Mutations in a minibinder against a Corynebacterium Nudix hydrolase domain

The target is a Nudix hydrolase domain-containing protein from Corynebacterium.

Target sequence: MSENPTSPSSTADISEIVAIVLRDTHGRVLVIRATSTPEFVLPFGSIDTTIDPARAAQLIAHEAVRAVIDMSKLRRLATYVSSAANGAPETIHAHVYVYEEEISVAHPDKEIAELAWVDPAAPDVEIAPLLKERVFPAL

Starting binder sequence: PSAEEQLREAYREAMKEGDKAKEVLEERYREILRRNAGISEKERRELEKLAIKLVKTILIYQAMRNPQ

All structures and binding effects described here are predicted by computation and have not been measured in the laboratory.

The first variant, R65->P, is predicted to weaken binding greatly. In the parent sequence, R65 of the third helix forms a salt bridge with target E39 and rests against target P129. Proline has neither the charge nor a backbone amide hydrogen to sustain the helix, which may explain why the variant has no reliable bound placement.

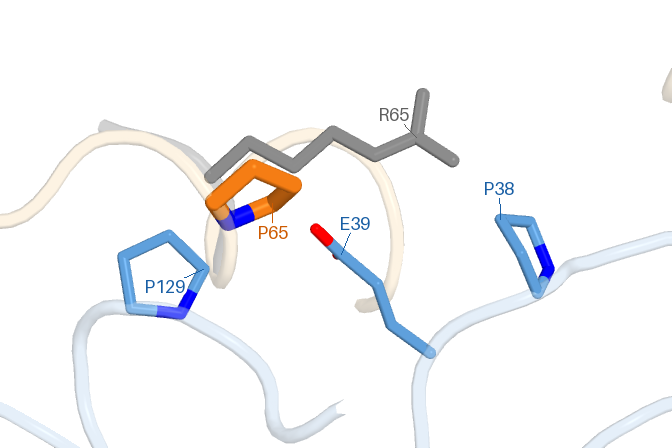
R65->P near target P38, E39 and P129, with the old side chain in gray, the new one in orange and target residues in blue. In every panel, a dashed line is a polar contact in that particular model; the text follows the consensus of the predictions, so the two can differ.

Together, R12->E and A63->N score below the parent sequence. Binder R12, in the first helix, is hydrogen bonded through backbone to target S36, while A63, in the third, touches target A84 and I92. The variant's placement is uncertain, and either the charge reversal or the polar amide at a nonpolar contact could be responsible.

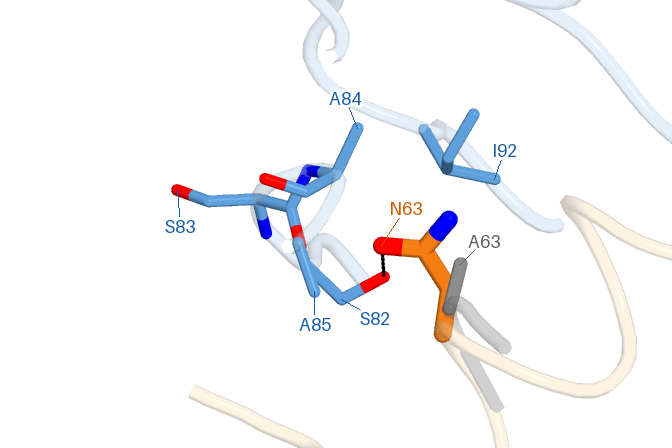
A63->N beside target S82, S83, A84, A85 and I92.

R8->K is computed to be favorable. This first-helix arginine pairs with target E111 but lies close to the like charge of target K110. Lysine keeps the salt bridge, adds one to target D109 and touches I112, without that close approach. Binder Y11 and R12 also find new contacts, as R12 and M15 leave target S36. A better fit to this loop's charges is a plausible cause, and K8 enters the parent sequence.

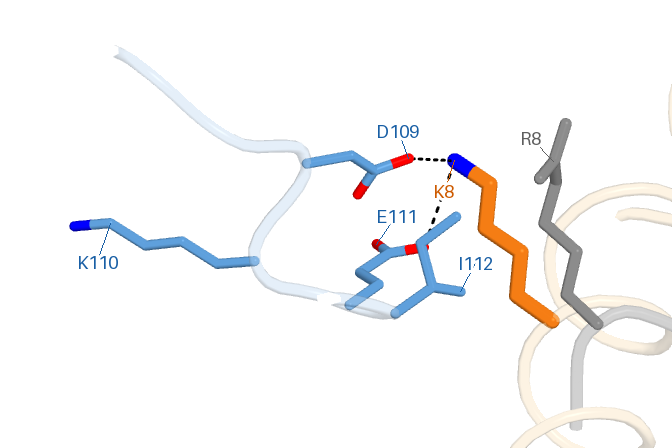
R8->K beside target D109, K110, E111 and I112.

P67->F, in the binder's C-terminal tail, is expected to hurt binding. Proline lies against target P129 and L130, whereas phenylalanine leaves P129 and reaches Y80, V81, S82 and A94. Meanwhile, binder V55, K56 and T57 lose contacts, suggesting that the ring finds its place at the expense of the third helix.

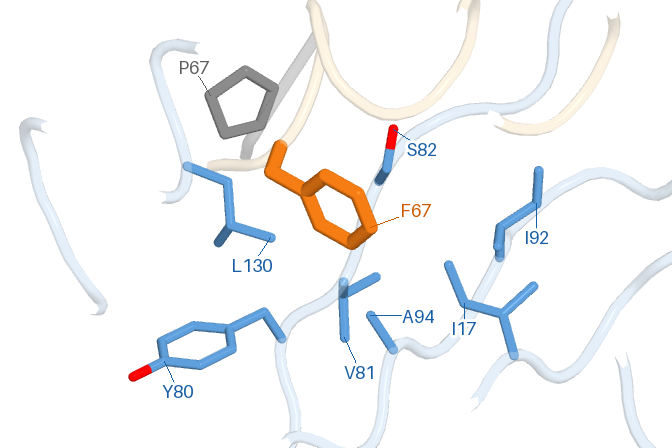
P67->F among target Y80, V81, S82, A94 and L130.

The pair I60->A and A63->F is predicted to strengthen binding. Binder A63 only grazes the target, but F63 settles against target Y80, V81, S82, I92 and L130, a largely hydrophobic patch suited to an aromatic ring. The smaller A60 still touches target I17 and F44 and gives up I14. The binder shifts, so that its K8 loses its salt bridges while its R12 gains one with target E111. Both mutations are carried forward, with their separate contributions unresolved.

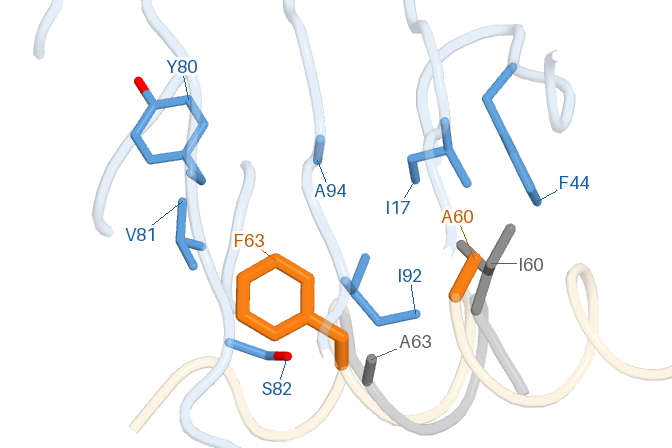
A63->F and I60->A with target I17, F44, Y80, V81, S82 and I92.

Combining K8->R with M64->F scores above the parent sequence. Binder K8 has no stable partner in the shifted pose, and arginine restores the salt bridge to target E111, although it again approaches K110. Binder F64 retains methionine's contacts with target V41, F44 and L130, including the backbone hydrogen bond to L130, and extends to L42 and L131. Fuller occupation of this hydrophobic pocket and the recovered charge pair may both contribute, and both mutations are kept.

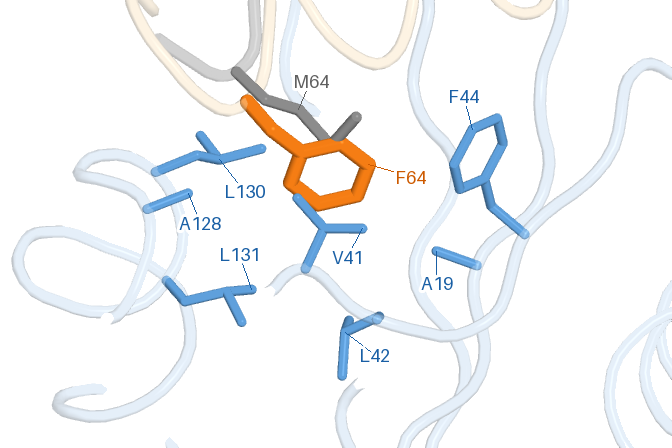
M64->F among target V41, L42, F44, L130 and L131.

K56->Y is computed to be strongly unfavorable. This third-helix lysine lies along target S15 and S46. Tyrosine retains only S15, and binder R8 moves away from target K110. A rigid ring may fit poorly between the small polar residues, though the contacts hardly account for so large an effect.

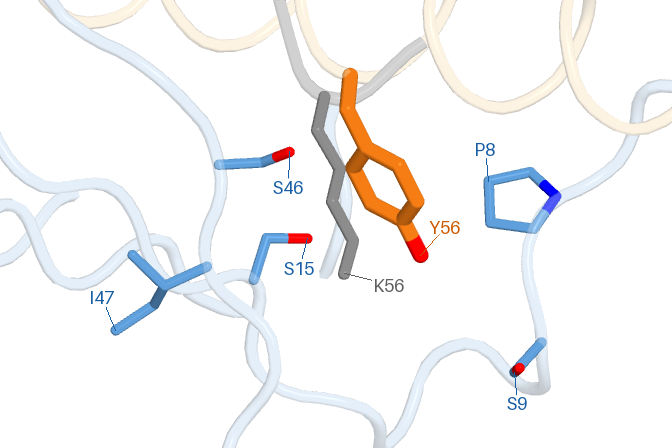
K56->Y near target S15, S46 and I47.

A variant with E26->V and R65->N scores about level with the parent sequence and is not adopted. Binder position 26, in the second helix, has no lasting target contact with either side chain. R65 by now touches target E39 without a salt bridge, and asparagine does the same, so a neutral polar residue appears sufficient.

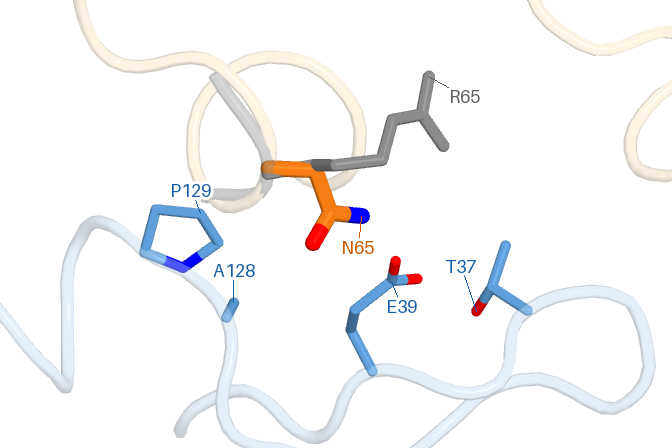
R65->N near target T37, E39, A128 and P129.

With F63->V, binding is predicted to weaken sharply. Valine still reaches target S82, I92 and A94 but loses Y80, V81 and L130. The binder shifts, and its R12 loses the salt bridge to target E111. This single mutation shows the importance of F63 in the model, probably because a short branched side chain cannot span the patch.

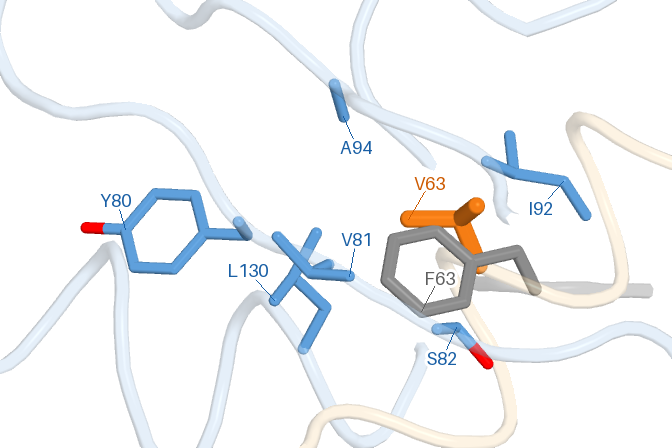
F63->V among target Y80, V81, S82, I92, A94 and L130.

R65->M scores below the parent sequence. Methionine keeps the contact with target E39 and adds A128 and P129, while binder K56 loses target S15. Given the tolerance of asparagine, a nonpolar side chain may be a poor neighbor for the acidic E39 even when it covers more surface.

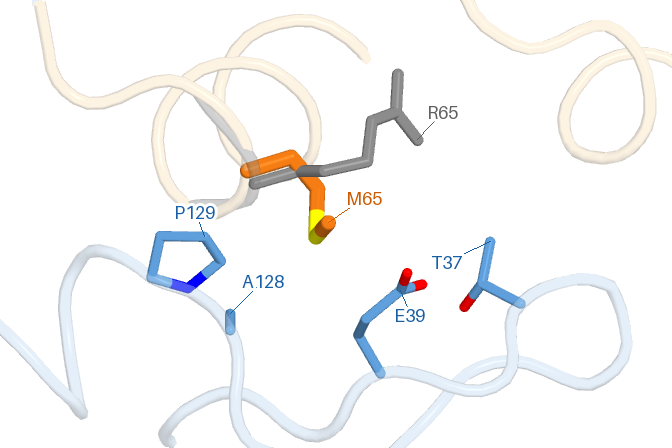
R65->M near target E39, A128 and P129.

F63->H is expected to hurt binding considerably. Histidine preserves the contacts with target Y80, V81, S82 and I92 and hydrogen bonds to S82, but it falls short of A94 and L130. The new bond apparently cannot compensate for placing a smaller, more polar ring in hydrophobic surroundings.

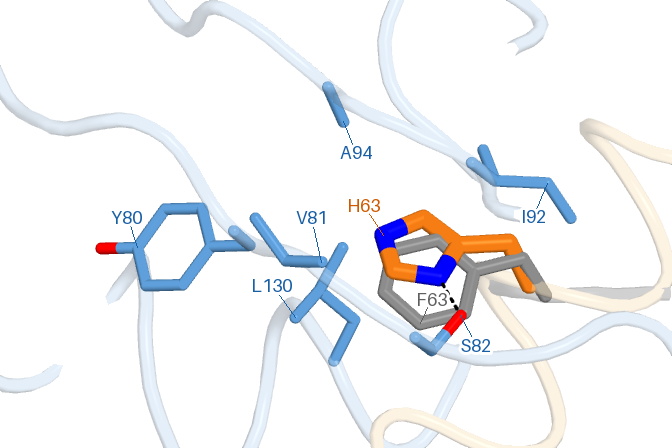
F63->H among target Y80, S82, I92, A94 and L130.

Y11->F together with K53->E is computed to be unfavorable. Binder Y11 only brushes target E111, and phenylalanine makes no persistent contact. Binder K53, in the third helix, forms a salt bridge with target E63, which glutamate abandons for a faint contact with target S46. The lost charge pair is the likelier cause, although neither mutation is tested alone.

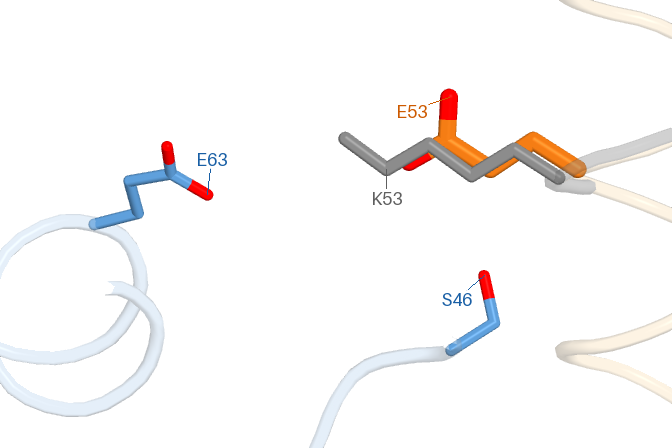
K53->E near target S46 and E63.

The combination of E26->Y and L59->W is predicted to weaken binding. Binder Y26 gains a contact with target P8. In the third helix, W59 keeps leucine's contacts with target E90 and I92 and adds P89, while binder K56 loses target S15. The added bulk may disturb the seating of the helix, but the contacts give no clear explanation.

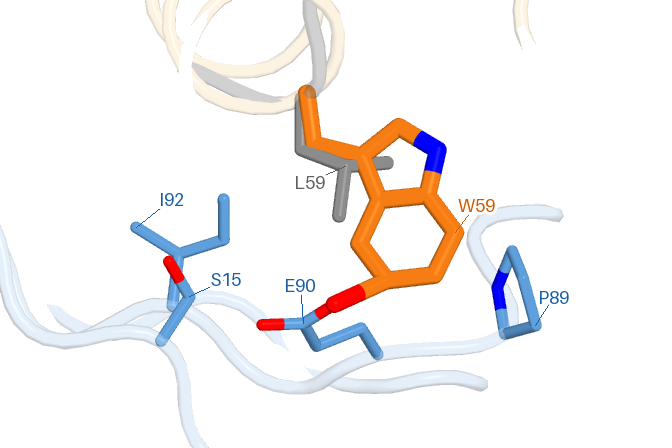
L59->W beside target S15, P89, E90 and I92.

Y61->F with F63->M scores far below the parent sequence. Binder F61 meets target A34, V41 and F44 just as tyrosine does, whereas M63 covers most of the phenylalanine site but misses target L130. A flexible chain may fill that site less well than a flat ring, though a role for the missing hydroxyl of Y61 cannot be excluded.

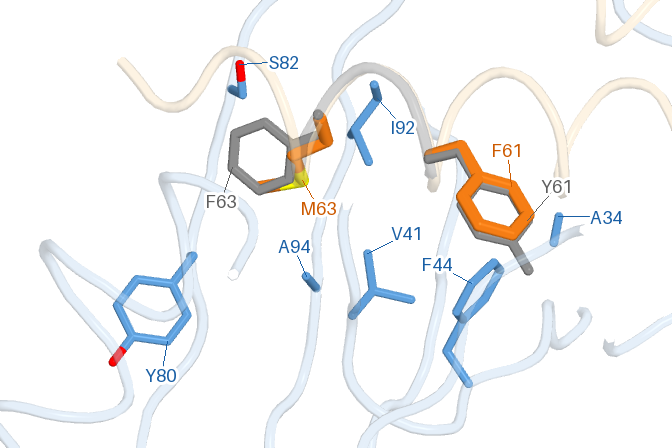
F63->M and Y61->F with target A34, V41, F44, Y80, I92 and A94.

K16->R is expected to leave binding essentially unchanged, and the parent sequence is retained. At this first-helix position, arginine rests against target S36, which lysine only skims, and binder R8 loses its packing against target K110. The charge is conserved, and the extra peripheral contact seems to matter little.

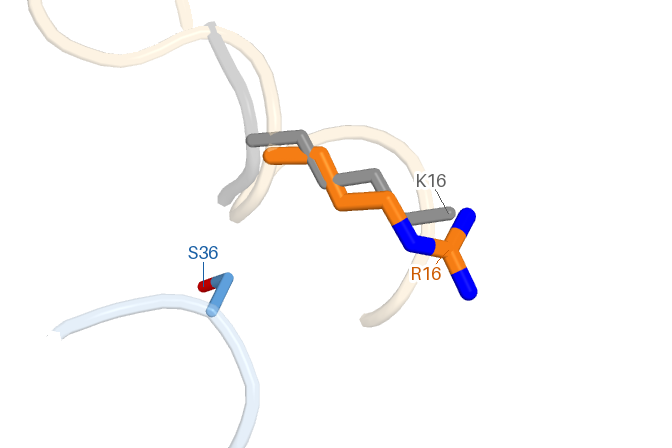
K16->R beside target S36.

Introducing L59->I and F63->W is computed to be highly unfavorable. Binder I59 touches target E90 and I92 as leucine does. W63 reaches target Y80, I92, A94 and L130 and hydrogen bonds to S82, but loses V81. The indole may be too large to sit as phenylalanine does, and isoleucine's branching could also strain the helix.

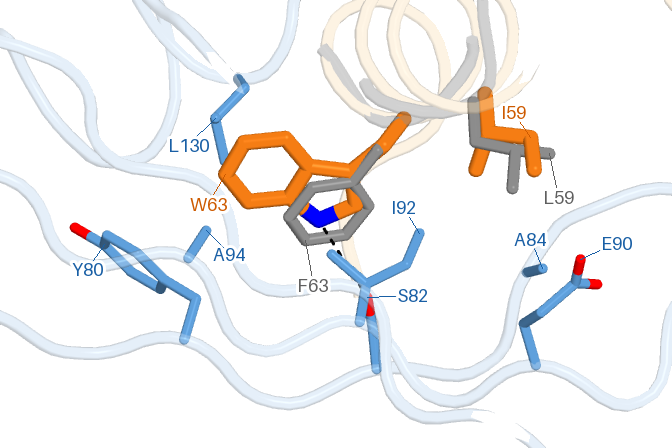
F63->W and L59->I with target Y80, S82, E90, I92, A94 and L130.

K56->R paired with R65->L is expected to hurt binding. Binder R56 still touches target S15 and S46, and L65 still touches target E39, but binder R8 loses its salt bridge to target E111. The result agrees with a preference for polarity at binder position 65, although the arginine at 56 may share the cost.

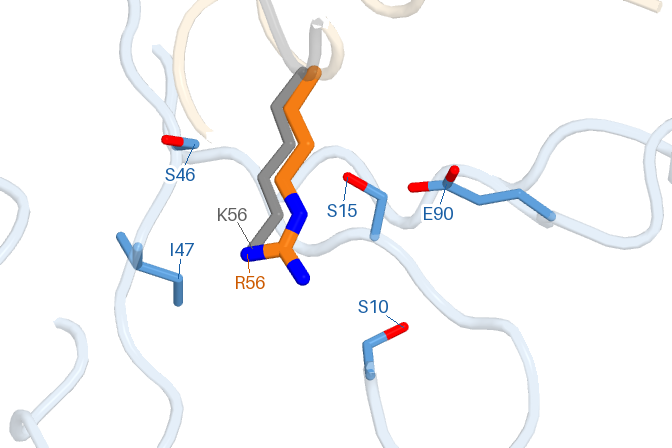
K56->R near target S15, S46, I47 and E90.

For R12->K with F63->M, the model predicts much weaker binding. Binder K12 gives up arginine's salt bridge to target E111 and is left just within reach of target S36. M63 meets the same target residues as phenylalanine, but the binder shifts and its K56 loses target S15. Both variants containing M63 fare badly, suggesting that reaching the patch is insufficient without the right shape, though each carries a second mutation.

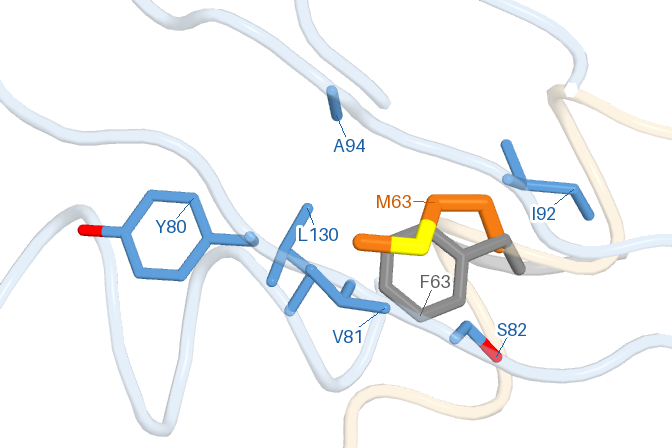
F63->M among target Y80, V81, S82, I92, A94 and L130.

The best design overall is the parent sequence established by K8->R and M64->F. It differs from the start by I60->A, A63->F and M64->F, since position 8 has returned to arginine. It scores far above the starting binder, and its predicted interface is confident.

Final binder sequence: PSAEEQLREAYREAMKEGDKAKEVLEERYREILRRNAGISEKERRELEKLAIKLVKTILAYQFFRNPQ

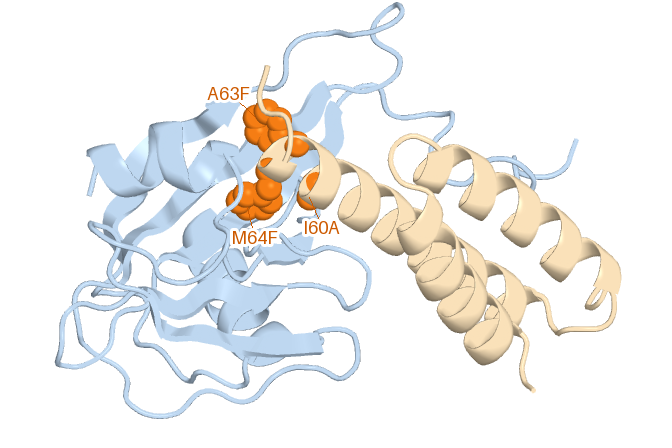
The final complex, with the target in pale blue, the binder in pale orange and side chains that differ from the start as orange spheres.

Against this target, the predictions favor a helix anchored by neighboring phenylalanines. Binder F63, the best-supported choice, covers the patch formed by target Y80, V81, S82, I92, A94 and L130, while binder F64 occupies the pocket of target V41, L42, F44, L130 and L131. Around them, the favored design has a small A60 over target I17 and F44, an aromatic Y61 against target A34, V41 and F44, L59 beside target I92, and P67 against target P129 and L130.

At the margins, the predictions favor positive and polar side chains. Binder R8 and R12 pair with target E111, binder K53 with target E63, and binder K22 with target E90. Lysine is preferred at binder position 56, and arginine or asparagine at 65. They argue against smaller, more polar, more flexible or larger replacements for F63, against proline or hydrophobic residues at 65, against aromatic rings at 56 and 67, and, on evidence from paired mutations only, against tryptophan at 59 and acidic residues at 12 and 53.